Design review: a nanobody against a DUF4314 domain-containing protein

The most distinctive residue of this site is a glutamate just past the end of a strand, an acidic spot at the edge of a greasy patch. It belongs to the target, a DUF4314 domain-containing protein from Eubacteriales. The binder is a nanobody. Nothing here was tested in the laboratory: structures and effects on binding alike are model predictions.

Target sequence: MAGWKTQAEVAAIRKRYPAGSRIELDYMNEQGMPPGLKGIVKSVDDAGQLHMIWENGRSLALVPGADRFHRLPEPQAEKEAGKEAETEEIER
Starting nanobody: QVQLQESGGGLVQPGGSLRLSCAASGDLSNVIAMGWYRQAPGHQRELVAVKTSGGSTLYTESVKGRFTISRDNARKMVYLQMNSLKPEDTAVYYCNALVLVSSGSDTDTRDYWGQGTQVTVSS

Modelled complex:
Amino acid sequence: MAGWKTQAEVAAIRKRYPAGSRIELDYMNEQGMPPGLKGIVKSVDDAGQLHMIWENGRSLALVPGADRFHRLPEPQAEKEAGKEAETEEIER
Amino acid sequence: QVQLQESGGGLVQPGGSLRLSCAASGDLSNVIAMGWYRQAPGHQRELVAVKTSGGSTLYTESVKGRFTISRDNARKMVYLQMNSLKPEDTAVYYCNALVLVSSGSDTDTRDYWGQGTQVTVSS
């Protein structure tokens, strides 16, 4: 393939990085994109690129195979449902 | 088909606090993240905070340690607690919902926005 991913490879990327996944960047050859940067997957396109919400406000996509990154674990669902604990800590 | 309505904006002195509220309605079954963005005059809309349905949070650097996003799923509410406010925080704040909208490509998403609420931090 002349640089294109197959449909099977794109399907695998979509399964591995569903929308809402939390990502930590390991390497991108781009100014302003340091290792350790956190982001959330917004979508995966038909070319297998991950469109991102980055904490630094950039919108650069991740290209699997060129950029290095890893998925971070999700917090427990019970903590998510326990919103009162977060609210109780705000301003007394 | 998601509707968002913000409240809680206003005028506050530097160092003060505000709590923004966002009431969500409509079909919320496919919402994957909710958050807050802001836009000051002459600037593009920028991320403030986002919280995923899985509980992950992300904050822009300038608000870390000062702002806290939270959700009350039972009341369909999203909040932004803003402490230690600075003049640089002056902006219109928008509630956002990111919604999964496709089963075929299954990774397509759509943004929904509220009308915005003005926060003014005046020295």
């Amino acid at each position: 393939m002349a640089g294109w991913k197959t449909q099977a490879e794109v399907a695998a990327i979509r399964k591995r990085y569903p929308a809402g996944s939390r990502i930590e960047l390991d390497y991108m050859n781009e100014q302003g994109m340091p290792p350790g940067l956190k982001g959330i997957v917004k979508s995966v396109d038909d070319a297998g690129q991950l469109h991102m919400i980055w904490e630094n406000g950039r919108s650069l996509a991740l290209v699997p195979g060129a950029d290095r990154f890893h998925r971070l674990p999700e917090p427990q669902a019970e903590k998510e449902a326990g919103k009162e604990a977060e609210t109780e800590e705000i301003e007394r | 088909q998601v509707q968002l309505q913000e409240s809680g904006g206003g005028l506050v002195q530097p160092g003060g606090s505000l709590r923004l509220s966002c009431a969500a309605s409509g079909d919320l079954s496919n919402v994957i993240a909710m958050g807050w963005y802001r836009q000051a005059p002459g600037h593009q809309r920028e991320l403030v905070a986002v919280k995923t349905s899985g509980g992950s949070t992300l904050y822009t650097e300038s608000v870390k340690g000062r702002f806290t996003i939270s959700r009350d799923n039972a009341r369909k509410m999203v909040y932004l607690q803003m402490n230690s406010l600075k003049p640089e925080d002056t902006a219109v704040y928008y509630c956002n919902a990111l919604v999964l909208v496709s089963s075929g490509s299954d990774t397509d998403t759509r943004d929904y926005w509220g009308q915005g609420t003005q926060v003014t931090v005046s020295s």

Residues are counted along each chain, not by an antibody numbering scheme. The glutamate is the target's E55. In the starting model, the binder's K64 formed a salt bridge with it and T60 hydrogen-bonded to its backbone. Beside it, binder L58 in CDR2 lay against target K38, G39, I40 and I53. T52 covered G20 and I40, while S56 reached R22 and E74. From CDR1, I32 touched A19. In CDR3, L98 rested on K42, D111 formed a salt bridge with K42, and T107 hydrogen-bonded to R14. The starting design was the first parent, and each variant below was compared with the parent of its moment.

1. The first variant carried two CDR2 substitutions, S53A and G55Q. It was predicted to be harmless, ranking about level with the parent, which was kept. Residue 53 had no steady target contact before or after. G55 had only grazed P75 and its neighbors, whereas Q55 lay against P75. The longer side chain probably found a surface that added little.

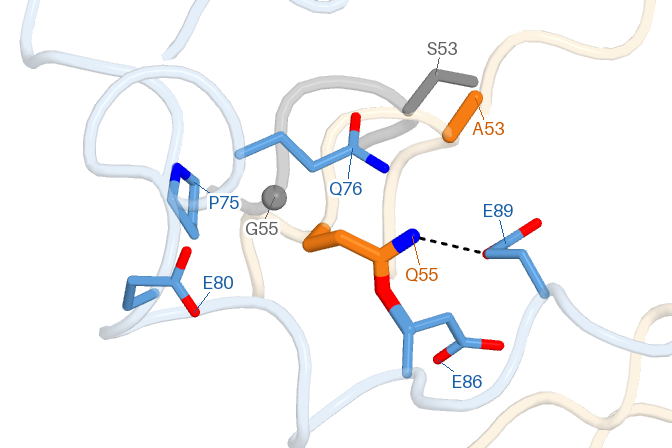
Close-up of S53A and G55Q, with the old side chains in gray, the new ones in orange and target residues, including P75 and E80, in blue. These views use one predicted model apiece and draw its polar contacts as dashes; the discussion ignores those that don't recur across predictions.

2. The next variant paired L58Y in CDR2 with L98I in CDR3. It ranked far worse, and the parent stayed. L58 had sat among K38, G39, I40, I53 and E55, and L98 on K42, but the model could not place the variant reliably, so its new contacts are unknown. Tyrosine's larger, more polar side chain may not suit the greasy spot filled by L58, though the pair was not separated.

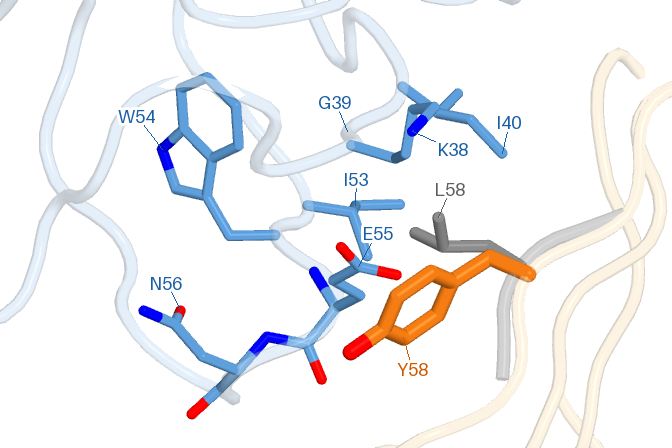
Close-up of L58Y, the variant laid onto the earlier design's pose, with target residues K38, I40, I53 and E55.

3. Three substitutions came together here: I32L in CDR1, with L98F and S105D in CDR3. The variant was predicted to bind much more weakly, so the parent was unchanged. Previously I32 met A19, L98 met K42, and S105 came only marginally near R14 and D46. No trustworthy placement emerged. Phenylalanine's extra bulk at 98 is one possible cause, but nothing isolates it.

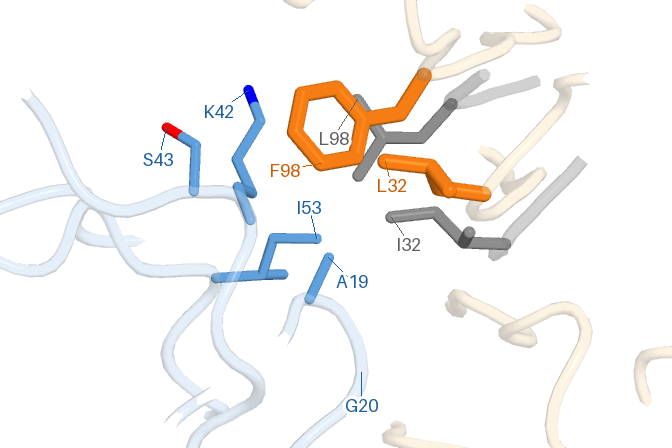
Close-up of I32L and L98F, with target residues A19, K42 and I53.

4. G54W in CDR2 was combined with D106S in CDR3. The prediction was strongly harmful, and the parent was retained. G54 had made only slight contact with E74 and P75; W54 covered G20 and E74. Residue 106 had no steady contact in either model. Meanwhile T52 lost G20, and S56 traded R22 for P75. The large tryptophan may have crowded out its neighbors.

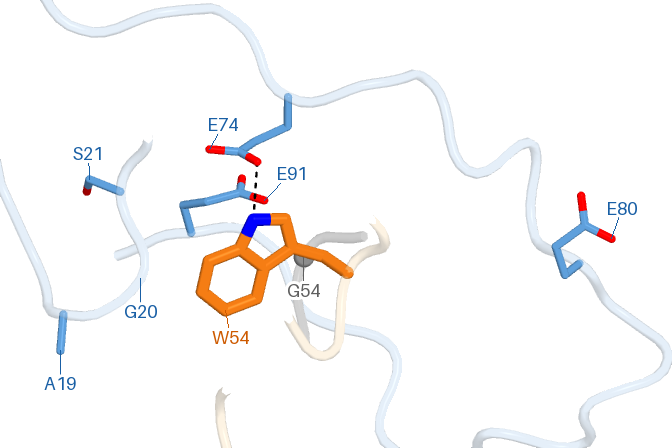
Close-up of G54W, with target residues G20, S21 and E74.

5. Two CDR2 threonines were trimmed, as T52A and T57S. The variant ranked far worse and was not carried forward. A52 still met I40 but no longer G20, and residue 57 lost its faint touch on R22. The binder also shifted. Losing the hydroxyl and a methyl group at 52 may have cost the hold on G20, although T57S could have contributed.

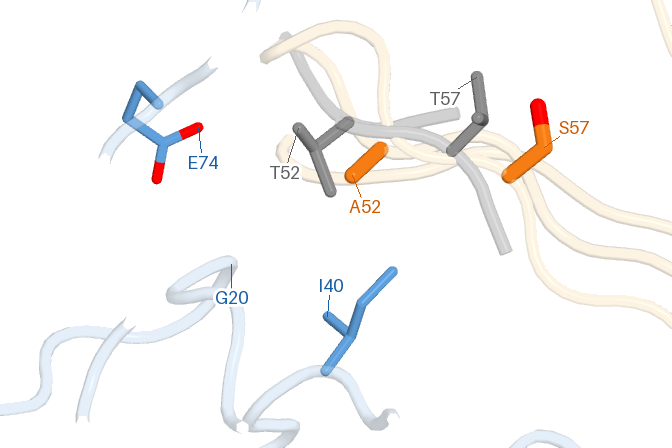
Close-up of T52A and T57S, with target residues G20, I40 and E74.

6. This variant joined G54L and L58A in CDR2 to L98V in CDR3. It was predicted to bind far more weakly, leaving the parent in place. L58 had filled the patch around I40 and I53, L98 had covered K42, and G54 had made only light contact near E74. The model gave no dependable arrangement. Alanine probably leaves much of the space at 58 empty, but the three changes cannot be told apart.

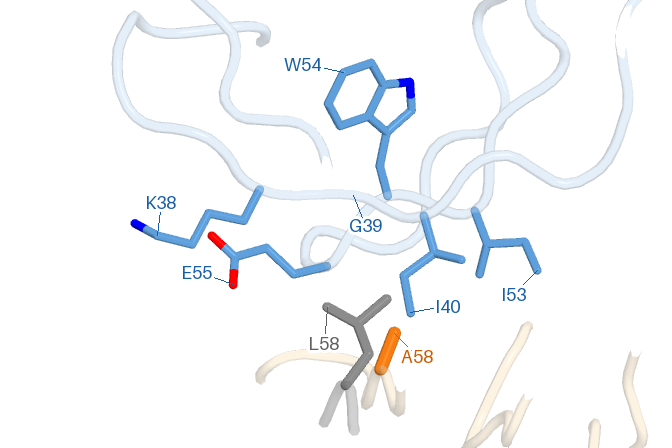
Close-up of L58A, with target residues K38, I40, I53 and E55.

7. T52S and G54L in CDR2 were joined by D106S in CDR3. The variant was predicted to be helpful, ranked better, and became the new parent. S52 kept G20 and I40 and gained a hydrogen bond to the backbone of G20. L54 lay over G20, S21 and E74. S106 formed hydrogen bonds with R14, S43 and V44, where D106 had made no steady contact. Against that, L47 lost I53 and T60 lost its bond to E55. Leucine may fit at 54 because it is greasy yet smaller than tryptophan, but the gain belongs to the three together.

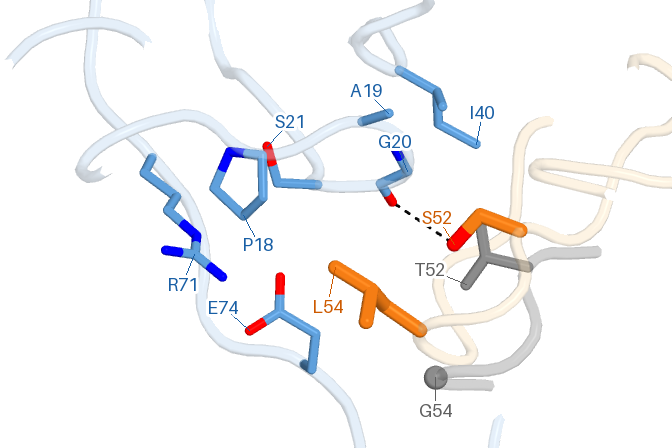
Close-up of T52S and G54L, with target residues G20, S21, I40 and E74.

8. On the new parent, L58K was paired with L98I. The result ranked far worse, and the parent was kept. L58 now touched W54 as well as its earlier partners, and L98 still met K42. The variant had no reliable pose. Putting a charge at 58, amid greasy residues and close to the target's own K38, is a plausible cause, with L98I as a confounder.

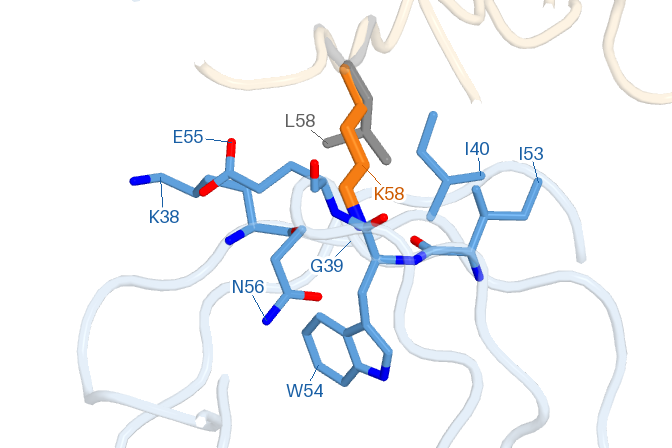
Close-up of L58K, the variant laid onto the earlier design's pose, with target residues K38, I40, I53 and E55.

9. L58Y returned, this time with S105R in CDR3. The variant was predicted to be severely harmful and was set aside. S105 had no steady target contact in this parent, while L58 sat squarely on the I40 and I53 patch. Again the model could not settle on a placement. Tyrosine had now failed at 58 with two different partners, which strengthens the suspicion that it is too large or too polar there.

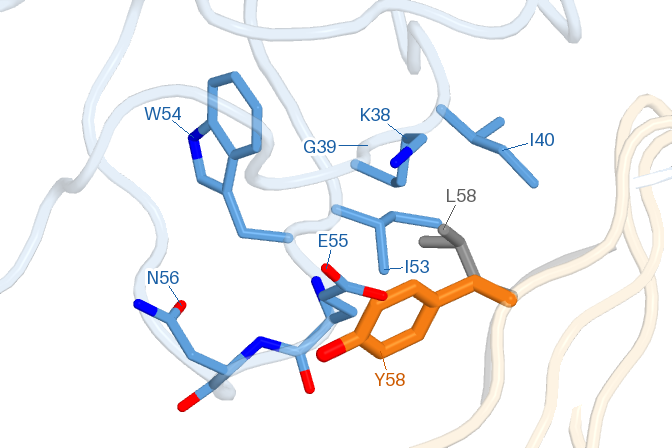
Close-up of L58Y, the variant laid onto the earlier design's pose, with target residues K38, I40, W54 and E55.

10. S52T and L58G in CDR2 came with L98D in CDR3. The combination ranked far worse, so the parent stood. S52 had bonded to the backbone of G20, L58 had covered the greasy patch, and L98 had lain on K42. No confident model showed what replaced them. Glycine has no side chain to fill the space at 58, a likely but unproven source of the loss.

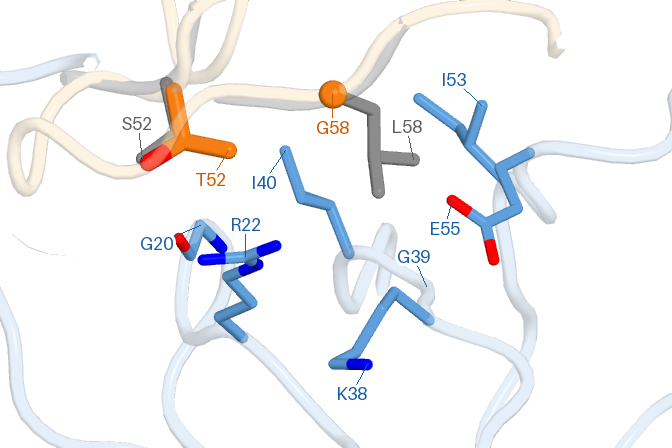
Close-up of S52T and L58G, the variant laid onto the earlier design's pose, with target residues G20, I40, I53 and E55.

11. Here L54D in CDR2 met L98G in CDR3. Predicted binding was far weaker, and the parent remained. L54 had rested on G20, S21 and E74, and L98 on K42; the variant's own contacts could not be modeled with confidence. An aspartate at 54 would bring negative charge toward the acidic E74, which may repel it. Removing the side chain at 98 could matter too.

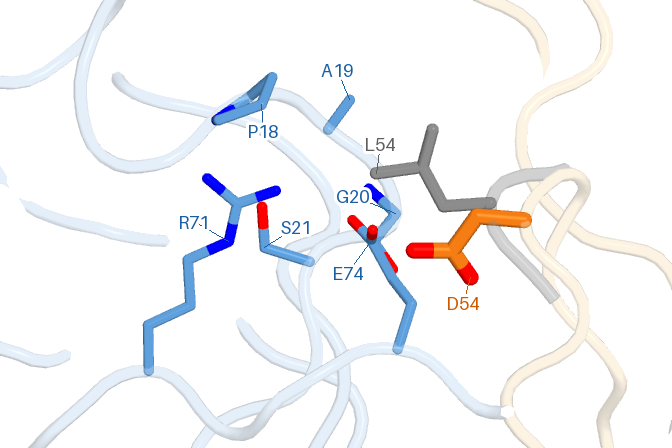
Close-up of L54D, with target residues G20, S21, R71 and E74.

12. Leucine was placed at two positions, S52L in CDR2 and T107L in CDR3. The variant ranked far worse and was dropped. S52 had hydrogen-bonded to the backbone of G20, and T107 had touched D45. The new arrangement was uncertain. Leucine cannot make the hydrogen bond that serine made at 52, which may explain part of the loss.

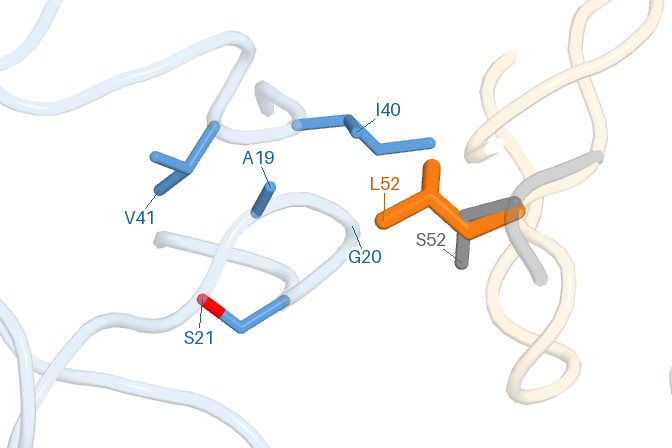
Close-up of S52L, the variant laid onto the earlier design's pose, with target residues A19, G20, S21 and I40.

13. I32V in CDR1 was combined with L58I in CDR2. This variant was predicted to bind more tightly and became the new parent. V32 kept its contact with A19. I58 held K38, G39, I40, I53 and E55, giving up only W54. Elsewhere V50 gained I40 and T109 gained K42, while S56 lost I40 and S106 lost R14. Isoleucine is as greasy and as large as leucine, so the patch stayed filled, but neither substitution can claim the gain alone.

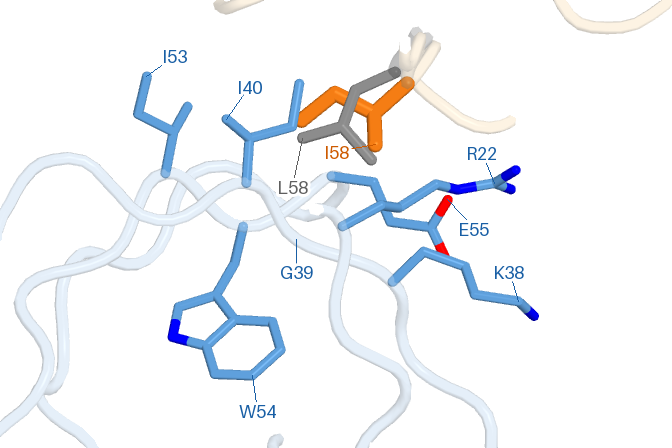
Close-up of L58I, with target residues K38, I40, I53, W54 and E55.

14. V32F in CDR1 accompanied L54D and S56D in CDR2. The variant ranked far worse, leaving the parent as it was. The binder adopted a different pose: F32 moved onto I53 and E55, D54 was left near G57, and D56 had only a faint contact with K42. The old contacts with A19, G20, E74 and R22 were gone. Bulk at 32 and added negative charge are both possible causes.

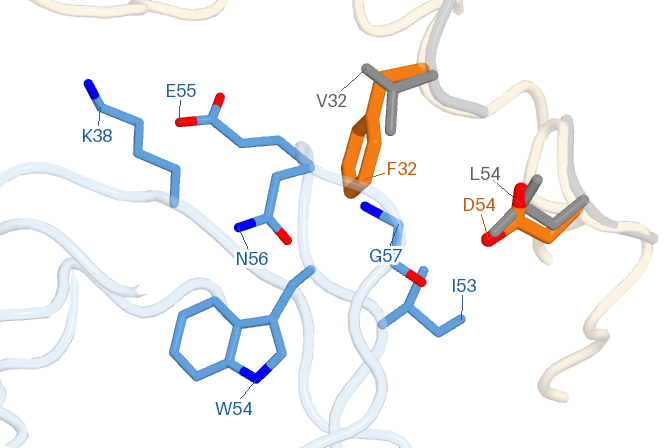
Close-up of V32F and L54D, the old binder laid onto the new pose, with target residues I53, E55 and G57.

15. G55D and I58Q in CDR2 were tried with T107N in CDR3. The prediction was markedly harmful, and the parent was retained. I58 had covered the greasy patch, T107 had met D45, and G55 had only brushed P75. No pose could be trusted. Glutamine's polar side chain probably suits the surroundings of I40 and I53 poorly, although the other two changes remain possible contributors.

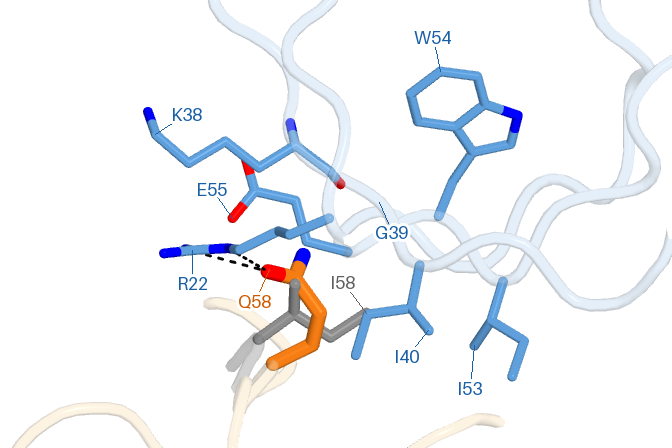
Close-up of I58Q, with target residues K38, I40, I53 and E55.

16. S56E in CDR2 was paired with L100I in CDR3. The variant ranked about level with the parent, which was kept. E56 still reached R22 and added S21, a reasonable match for an acidic side chain beside arginine. L98 also gained I53. In exchange, V50 lost I40 and L54 lost E74, so gains and losses may have offset each other.

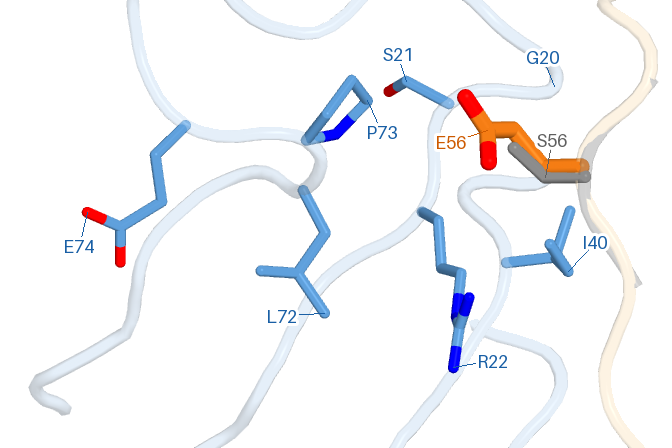
Close-up of S56E, with target residues S21, R22, I40 and E74.

17. Two CDR2 substitutions, G55S and Y59I, formed this variant. It ranked worse, though not drastically, and was not adopted. S55 settled against P75, and residue 59 kept the same marginal contact with E55. The visible losses lay elsewhere: V50 left I40 and T109 left K42. The contacts do not show why either substitution would cause this.

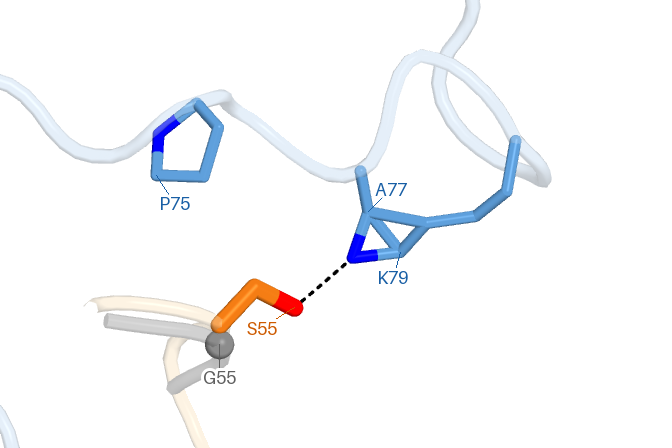
Close-up of G55S, with target residues P75, A77 and K79.

18. V50M and S56W were introduced together in CDR2. Predicted binding was much weaker, and the parent stayed. W56 spread across S21, R22, I40, L72 and P75, and D111 regained its salt bridge with K42. Yet M50 lost I40, I58 lost K38, L54 lost S21, and the binder shifted. Tryptophan's size probably disturbed its surroundings, so broad new contact did not amount to a better fit.

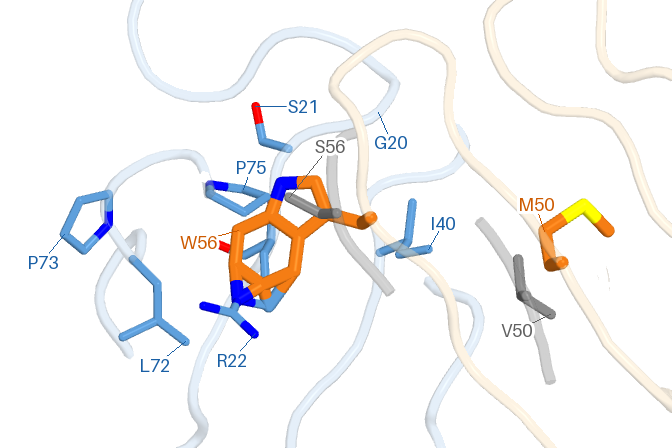
Close-up of V50M and S56W, with target residues R22, I40, L72 and P75.

19. The last variant joined S56G in CDR2 to L98I in CDR3. It ranked better and replaced the parent. G56 kept only light contact near R22, I40 and P75, whereas I98 held K42 and added I53. V50 lost I40 and L54 lost S21. The greasy contact between I98 and I53 may have helped, but the role of glycine was not isolated.

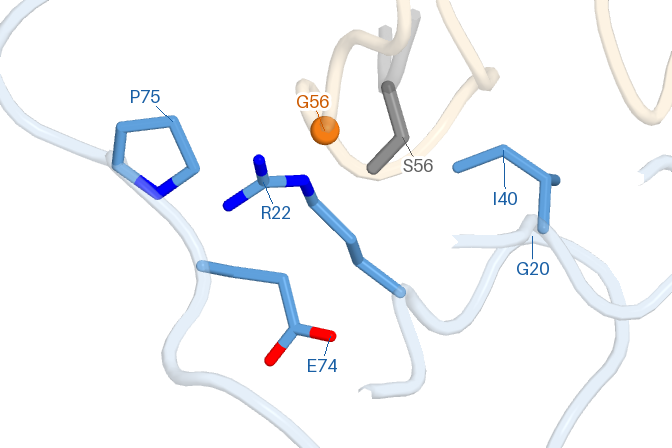
Close-up of S56G, with target residues R22, I40, E74 and P75.

This last variant was the best overall, and it ranked far better than the starting design, with an interface modeled confidently.

Final nanobody: QVQLQESGGGLVQPGGSLRLSCAASGDLSNVVAMGWYRQAPGHQRELVAVKSSLGGTIYTESVKGRFTISRDNARKMVYLQMNSLKPEDTAVYYCNAIVLVSSGSSTDTRDYWGQGTQVTVSS

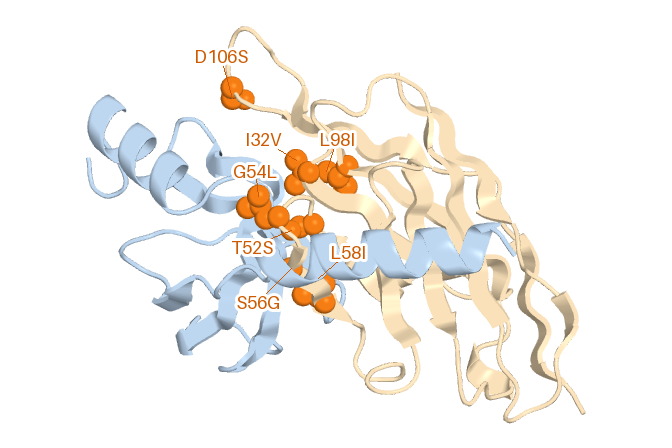
The whole final complex, target in pale blue and binder in pale orange, with side chains that differ from the start shown as orange spheres.

For this target, the predictions favor a greasy, mid-sized side chain at binder position 58, against I40 and I53. Leucine and isoleucine served there, while every variant with tyrosine, alanine, lysine, glycine or glutamine ranked far worse, always alongside other changes. Position 52 favors a small hydroxyl side chain near G20: serine was in the final design, and variants with alanine or leucine fell sharply. Serine's advantage over threonine was never isolated.

At 54, leucine suited G20 and E74 in combination, while tryptophan and aspartate appeared only in much weaker variants. Position 98 favors leucine or isoleucine over K42. Isoleucine's early failures came with changes at 58, so they do not count firmly against it. At 32, a compact valine beside A19 was favored, with doubt about phenylalanine. Position 56 tolerated glutamate and accepted glycine, but tryptophan there is a risk. K64 is worth keeping for its salt bridge with E55, although it was never varied. Above all, the predictions advise against polar or oversized groups in the I40 and I53 patch, and against negative charge near E74.